Nanobody substitutions against a GCN5-like N-acetyltransferase

The target is a GCN5-like N-acetyltransferase from Halobacteriales.

Target sequence: MDVRFRDATQADVDRLCEVNRAAIEAVGNEQYNERQISAWKSGVDASLYPIGDAETHFLVAETDEHVIGFGWMKPEADEYFTVDVHGEITGMYVHPSAAGKGIGTRLLDKLERFAREASVDSLGLWASLNAVPFYKKCGYKTVTEQTLEYDDGTEVPVEEMKRMLD

Starting nanobody, numbered sequentially: QVQLVESGGGMVQPGGSLRLSCAASGFTFSRYPMSWVRRAPGKGPEWVSYISRSGSNTLYADSVKGRFTISRDNAKNTLYLQMNSLKPEDTALYYCARIMESFQIIDYWGQGTQVTVSS

The predicted pose of the binder on its target:
Amino acid sequence: MDVRFRDATQADVDRLCEVNRAAIEAVGNEQYNERQISAWKSGVDASLYPIGDAETHFLVAETDEHVIGFGWMKPEADEYFTVDVHGEITGMYVHPSAAGKGIGTRLLDKLERFAREASVDSLGLWASLNAVPFYKKCGYKTVTEQTLEYDDGTEVPVEEMKRMLD
Amino acid sequence: QVQLVESGGGMVQPGGSLRLSCAASGFTFSRYPMSWVRRAPGKGPEWVSYISRSGSNTLYADSVKGRFTISRDNAKNTLYLQMNSLKPEDTALYYCARIMESFQIIDYWGQGTQVTVSS
Repeated sequence: MDVRFRDATQADVDRLCEVNRAAIEAVGNEQYNERQISAWKSGVDASLYPIGDAETHFLVAETDEHVIGFGWMKPEADEYFTVDVHGEITGMYVHPSAAGKGIGTRLLDKLERFAREASVDSLGLWASLNAVPFYKKCGYKTVTEQTLEYDDGTEVPVEEMKRMLD
Repeated sequence: QVQLVESGGGMVQPGGSLRLSCAASGFTFSRYPMSWVRRAPGKGPEWVSYISRSGSNTLYADSVKGRFTISRDNAKNTLYLQMNSLKPEDTALYYCARIMESFQIIDYWGQGTQVTVSS
């Protein structure tokens, strides 16, 4: 699979939603039930991607045919982490058709490179339970379990994770 | 504790203007992106507008683009929504919302302020 990486543009947003929803659907029922998956998918909205935000590095992975993955990071993390972190990996999704081909690792490596270039020395993230093994293999350590609540009251467990860079 | 308090709603005629405010406390306001969300009678929540932490990036629902302007004053911990050229379809309870972008969740809401547009 020949994959290139570039900054996201506003023209990508409909495809980003498709990738996001497909990735969530592909999680299946092992870690989450159908109501939790439905709630998580229901939050996907093109208007909530911070494309063009100077405070965000938003990257897509694409083939000649279309975008197959994306992720973004903030050099300055939001306050919802329980421990001190400098920056954050805010979101990362790979289309199921490209899963298991190292695309997630390549996205993360590039986002971490942006972090290093911005003199960020640690990154936090909130991982879905299915993604925890992936982030551990990439050098992230679990800080604590967290619970997210969607509008309909559905609770989705996730893990807060952290990595020191360099 | 996190608090978000909306104000500035009221009754106006079609074509009128209102400015909504949201006072934030209990967290470092300048470190969070914020949104306005509305709930029309008999309908579920509808996202209206988004603003980044610094205010450098703003987004709008198509239904309000060109008529509404989101802004923030980080020194005063206040979020604003300037609403111009109001239509009956804009009638709703308007909420100030703090966003957790990681899972695209609204993690705190205000009580809302009612906007009613009628002739």

All structures and outcomes are computed rather than measured, each effect coming from a comparison of predicted interfaces.

What does Met100Asn, in the binder's CDR3 loop, mean for binding?

Prediction: Reduced binding. Neither the starting design nor the mutant docks convincingly, so contacts cannot explain the drop, and the starting design stays.

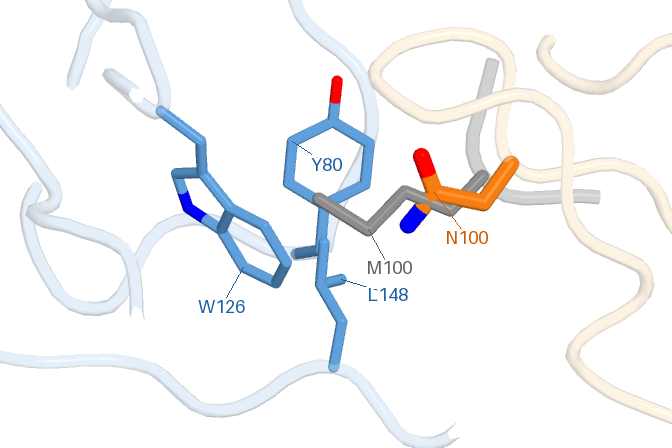
Met100Asn with target Tyr80, Trp126 and Leu148; close-ups show old side chains in gray, new ones in orange and target residues in blue. Only one of the repeated predictions is pictured each time, with dashes for its possible hydrogen bonds; the text counts only contacts that most of the models share.

Is Tyr32Ser + Leu59Gly + Phe103Ile, spanning all three CDRs, enhancing, neutral or detrimental for affinity?

Prediction: Detrimental. The binder gives up two aromatic rings and a leucine, but without a reliable pose the cause is unclear. The substitutions are dropped.

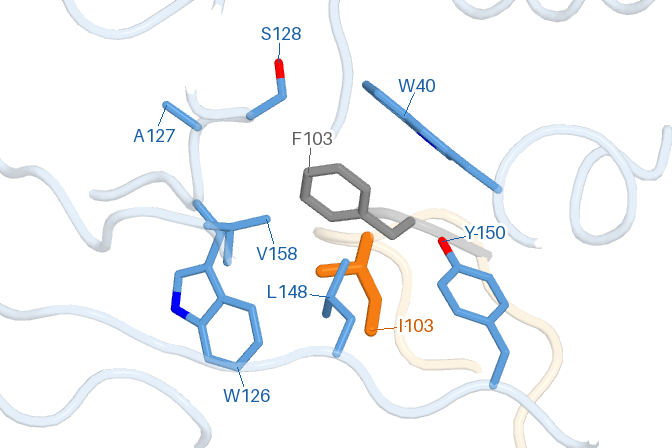
Phe103Ile with target Trp40, Trp126, Leu148 and Val158.

Does Arg53Ser + Gln104Gly + Ile105Arg weaken the interaction?

Prediction: No, it tightens, and this mutant becomes the best design so far. A credible pose emerges, with CDR3 Arg105 lying against target Leu148 and Tyr150 and hydrogen-bonding to the Glu149 backbone. Neighbouring Gly104 and CDR2 Ser53 only graze the target, though removing a side chain can matter too, so the credit cannot be divided.

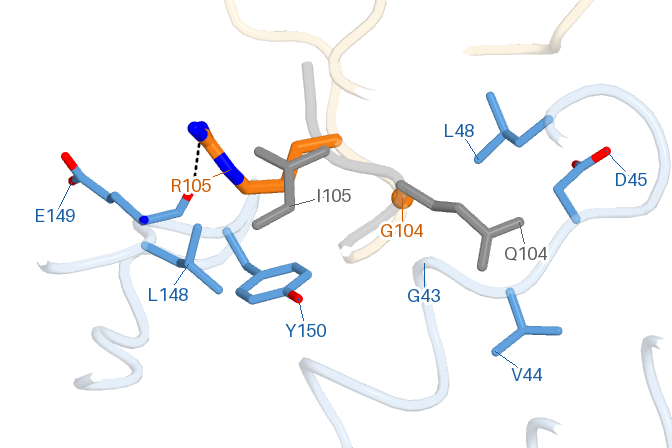
Gln104Gly and Ile105Arg with target Gly43, Leu48, Leu148, Glu149 and Tyr150.

Does Met100Ala + Glu101Ile, in CDR3, favour or disfavour binding?

Prediction: It strongly disfavours binding and is discarded. Binder Met100 rests on target Tyr80, Trp126 and Leu148, while binder Glu101 forms a salt bridge with target Lys74. The mutant has no dependable pose, plausibly because it gives up both hydrophobic contact and a charge pair.

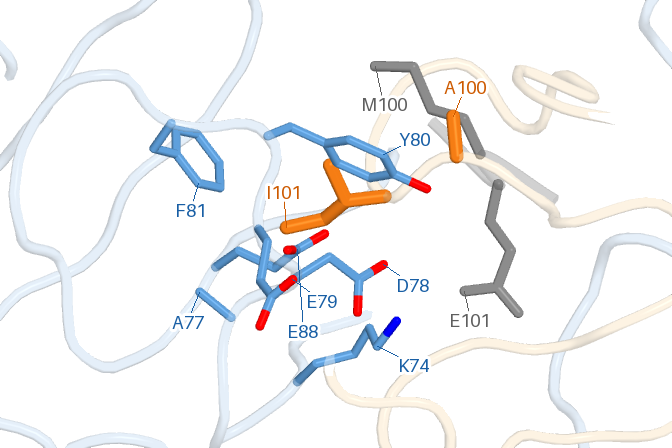
Met100Ala and Glu101Ile laid onto the earlier pose, with target Lys74, Asp78 and Tyr80.

Does Tyr50Leu + Arg105Ser bind more tightly than the best design so far?

Prediction: Yes, more tightly, and both substitutions are kept. CDR2 Tyr50 leans on target Ser47, whereas Leu50 only brushes that area; Ser105 retains contact with target Leu148 and Tyr150 but loses arginine's hydrogen bond. The pose shifts: binder Pro33 meets target Leu48, Glu101 hydrogen-bonds to target Trp72, and Ile106 pairs backbones with target Glu149, while binder Tyr32, Trp47 and Asn57 lose contacts. The smaller side chains may let the nanobody settle more snugly.

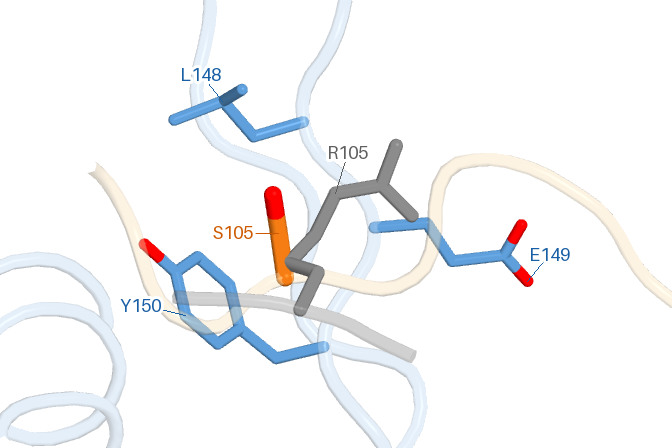
Arg105Ser with target Leu148, Glu149 and Tyr150.

What is the binding consequence of Arg31Ser + Met100Asp + Ser102Leu?

Prediction: Greatly reduced binding, so none is kept. The mutant cannot be placed reliably. It removes CDR1 Arg31's salt bridge to target Glu55, puts a charge where Met100 meets target Tyr80 and Trp126, and replaces CDR3 Ser102, which hydrogen-bonds to the target's Thr90 backbone. Any of these could be responsible.

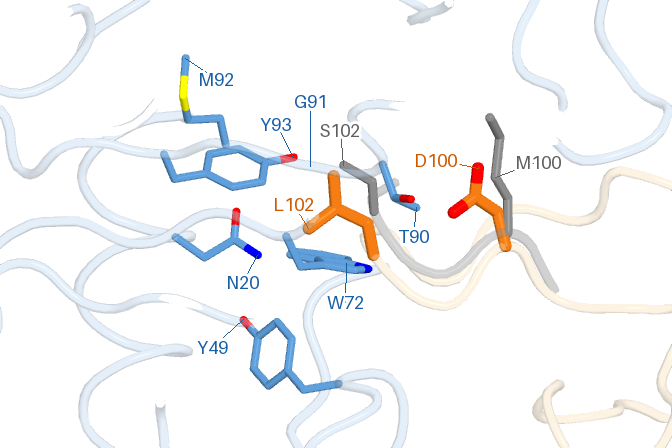
Ser102Leu and Met100Asp laid onto the earlier pose, with target Trp72, Thr90 and Tyr93.

Is Ser102Ala alone enhancing, neutral or detrimental?

Prediction: Severely detrimental, and serine stays. Ser102 nestles against target Trp72 and Thr90, bonding to the latter's backbone. Alanine lacks only the hydroxyl, yet no convincing pose survives, suggesting that this hydrogen bond anchors the loop.

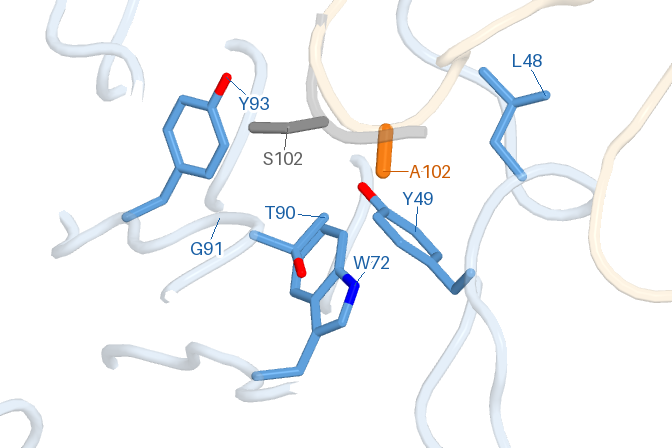
Ser102Ala laid onto the earlier pose, with target Trp72, Thr90 and Tyr93.

Does Gly104Lys, in CDR3, weaken the interaction?

Prediction: Yes, it weakens it, and glycine remains. Gly104 skims target Gly43, Leu48 and Tyr150. Lysine presses on the first two, but binder Ile99 loses target Leu48 and binder Glu101 nears the like-charged target Asp78. The added bulk may displace the loop.

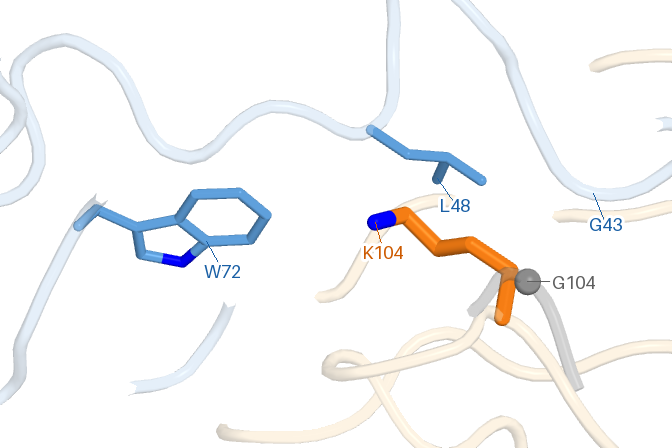
Gly104Lys with target Gly43, Leu48 and Trp72.

Does Ser53Arg, restoring the original CDR2 residue, favour or disfavour binding?

Prediction: It favours binding and is carried forward. Serine has no lasting contact, whereas arginine reaches target Asp53 to form a salt bridge. That apparently outweighs repulsion between Arg53 and target Lys74, and between binder Glu101 and target Asp78.

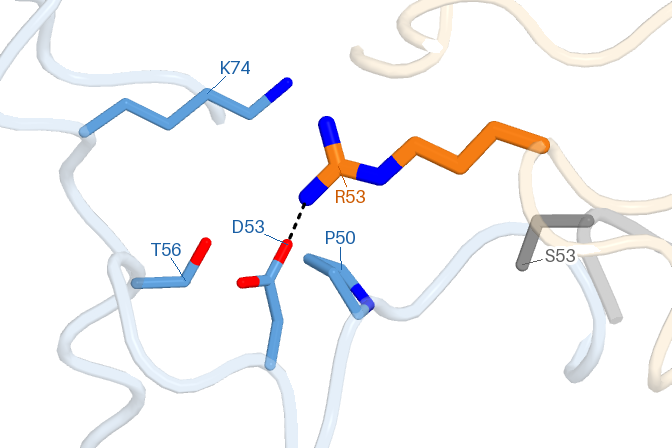
Ser53Arg with target Pro50, Asp53, Thr56 and Lys74.

Does the CDR1 mutant Pro33Met bind more tightly than the best design so far?

Prediction: No, far less tightly, so proline stays. Methionine keeps proline's contact with target Leu48 and adds target Ser47, but binder Leu50, Asn57 and Glu101 lose their packing against target Leu48, Ser47 and Pro50, respectively. The longer side chain probably crowds out its neighbours.

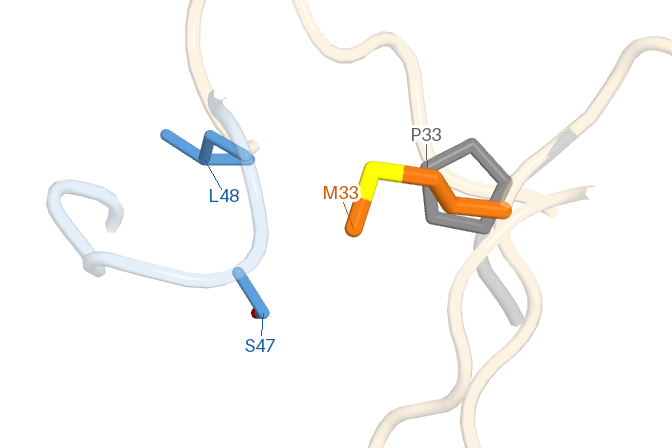
Pro33Met with target Ser47 and Leu48.

What does Met100Asn mean for binding when made in the best design so far?

Prediction: Enhanced binding, and it is adopted. Asparagine keeps methionine's contact with target Tyr80 but leaves Trp126. Binder Tyr32, Ser102 and Asp107 pick up hydrogen bonds to target Glu79, the Thr90 backbone and Tyr80, respectively, perhaps because the shorter residue allows a closer fit. The same substitution is unfavourable in the starting design, so its value evidently depends on its surroundings.

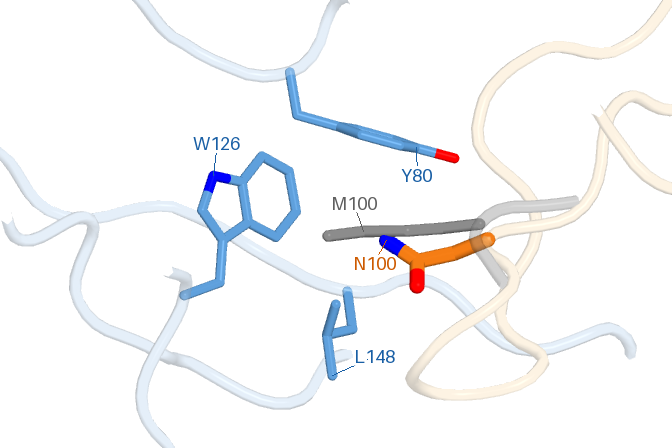
Met100Asn with target Tyr80, Trp126 and Leu148.

Is Asn100Pro enhancing, neutral or detrimental?

Prediction: Highly detrimental, so asparagine stays. Asn100 sits against target Tyr80, while the mutant finds no trustworthy pose. Proline restricts the backbone and lacks an amide hydrogen, which may distort CDR3.

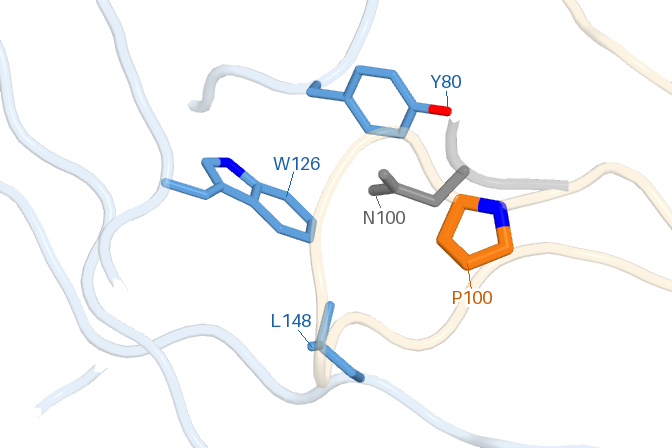
Asn100Pro laid onto the earlier pose, with target Tyr80, Trp126 and Leu148.

Does Tyr32Trp + Asn100Val + Ser102Phe weaken the interaction?

Prediction: Yes, greatly, and the mutant is set aside. Trp32 lacks tyrosine's hydrogen bonds to target Glu79, and Val100 loses touch with target Tyr80. Phe102 contacts target Trp72, Tyr80 and Trp126 but forfeits the Thr90 backbone bond. Binder Glu101 and Asp107 also lose hydrogen bonds. Hydrophobic bulk seems a poor replacement for this polar network, though no single substitution can be blamed.

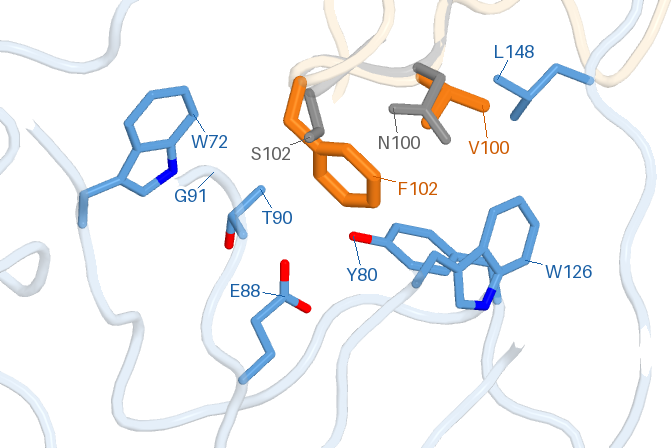
Ser102Phe and Asn100Val with target Trp72, Tyr80, Thr90 and Trp126.

Does Arg53Asn + Gly104Trp favour or disfavour binding?

Prediction: It heavily disfavours binding and is not kept. Asn53 offers target Asp53 a hydrogen bond in place of the salt bridge. Trp104 adds packing against target Gly43, Leu48, Tyr49 and Trp72, yet binder Thr28 and Tyr32 lose hydrogen bonds to target Glu79. Lost charge, added bulk or both may be the cause.

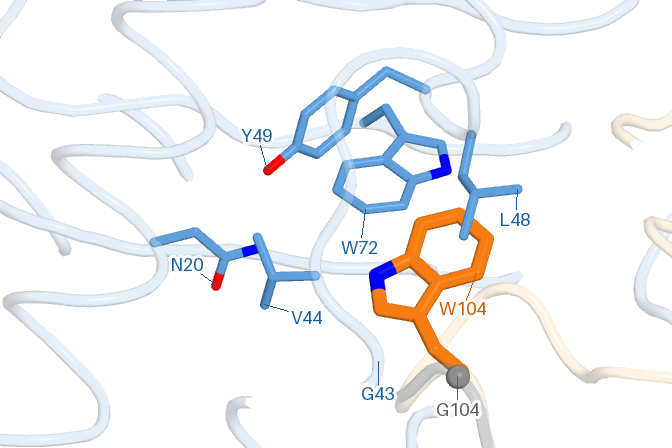
Gly104Trp with target Gly43, Leu48, Tyr49 and Trp72.

Does Thr28Ile + Ser102Asn bind more tightly than the best design so far?

Prediction: No, about as tightly, so the design is unchanged. In CDR1, Ile28 loses threonine's hydrogen bonds to target Glu79. Asn102 preserves the bond to the target's Thr90 backbone and adds one to Tyr93. Binder Arg98 gains a salt bridge with target Glu79 as binder Arg31 loses one with target Asp78, so gains and losses may cancel.

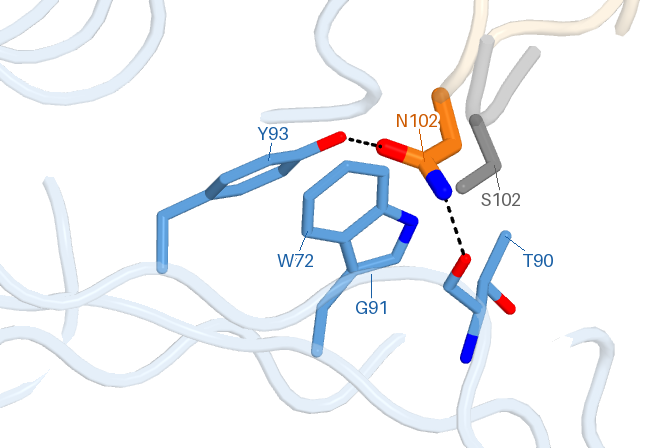
Ser102Asn with target Trp72, Thr90, Gly91 and Tyr93.

The best design overall carries Tyr50Leu + Met100Asn + Gln104Gly + Ile105Ser. It has a confidently modelled interface and is predicted to bind far better than the start.

Final sequence: QVQLVESGGGMVQPGGSLRLSCAASGFTFSRYPMSWVRRAPGKGPEWVSLISRSGSNTLYADSVKGRFTISRDNAKNTLYLQMNSLKPEDTALYYCARINESFGSIDYWGQGTQVTVSS

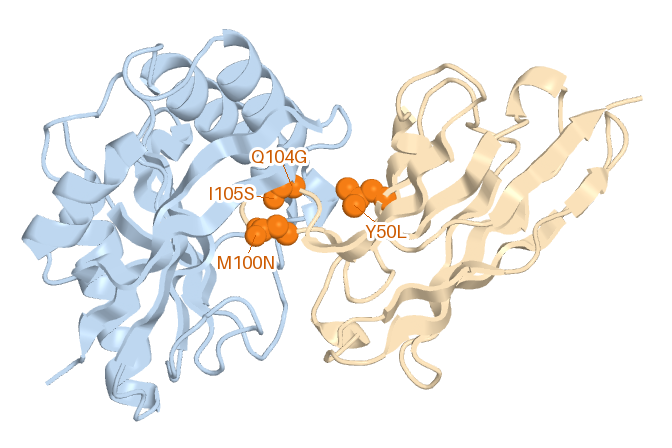
The final complex, with the target pale blue, the binder pale orange and side chains that differ from the start as orange spheres.

What does this target want from a binder?

The predictions favour an interface centred on CDR3. A small hydrogen-bond donor at binder position 102 meets the target's Thr90 backbone; serine serves, and asparagine appears tolerated. Aromatic Phe103 lies among target Trp40, Trp126, Leu148 and Val158, while acidic Glu101 pairs with target Lys74. Binder Asn100 and Asp107 engage target Tyr80, and compact Ser105 and the Ile106 backbone follow target residues 148 to 150.

Outside CDR3, the predictions favour Arg53 opposite target Asp53, with binder Thr28, Arg31 and Tyr32 supplying hydrogen bonds and positive charge to the target's acidic stretch from Glu76 to Glu79. Binder Pro33 and Leu50 cover target Leu48. The predictions disfavour bulk in place of Gly104 or Pro33, proline at 100 and nonpolar side chains at 102, even where the new residue touches more of the target.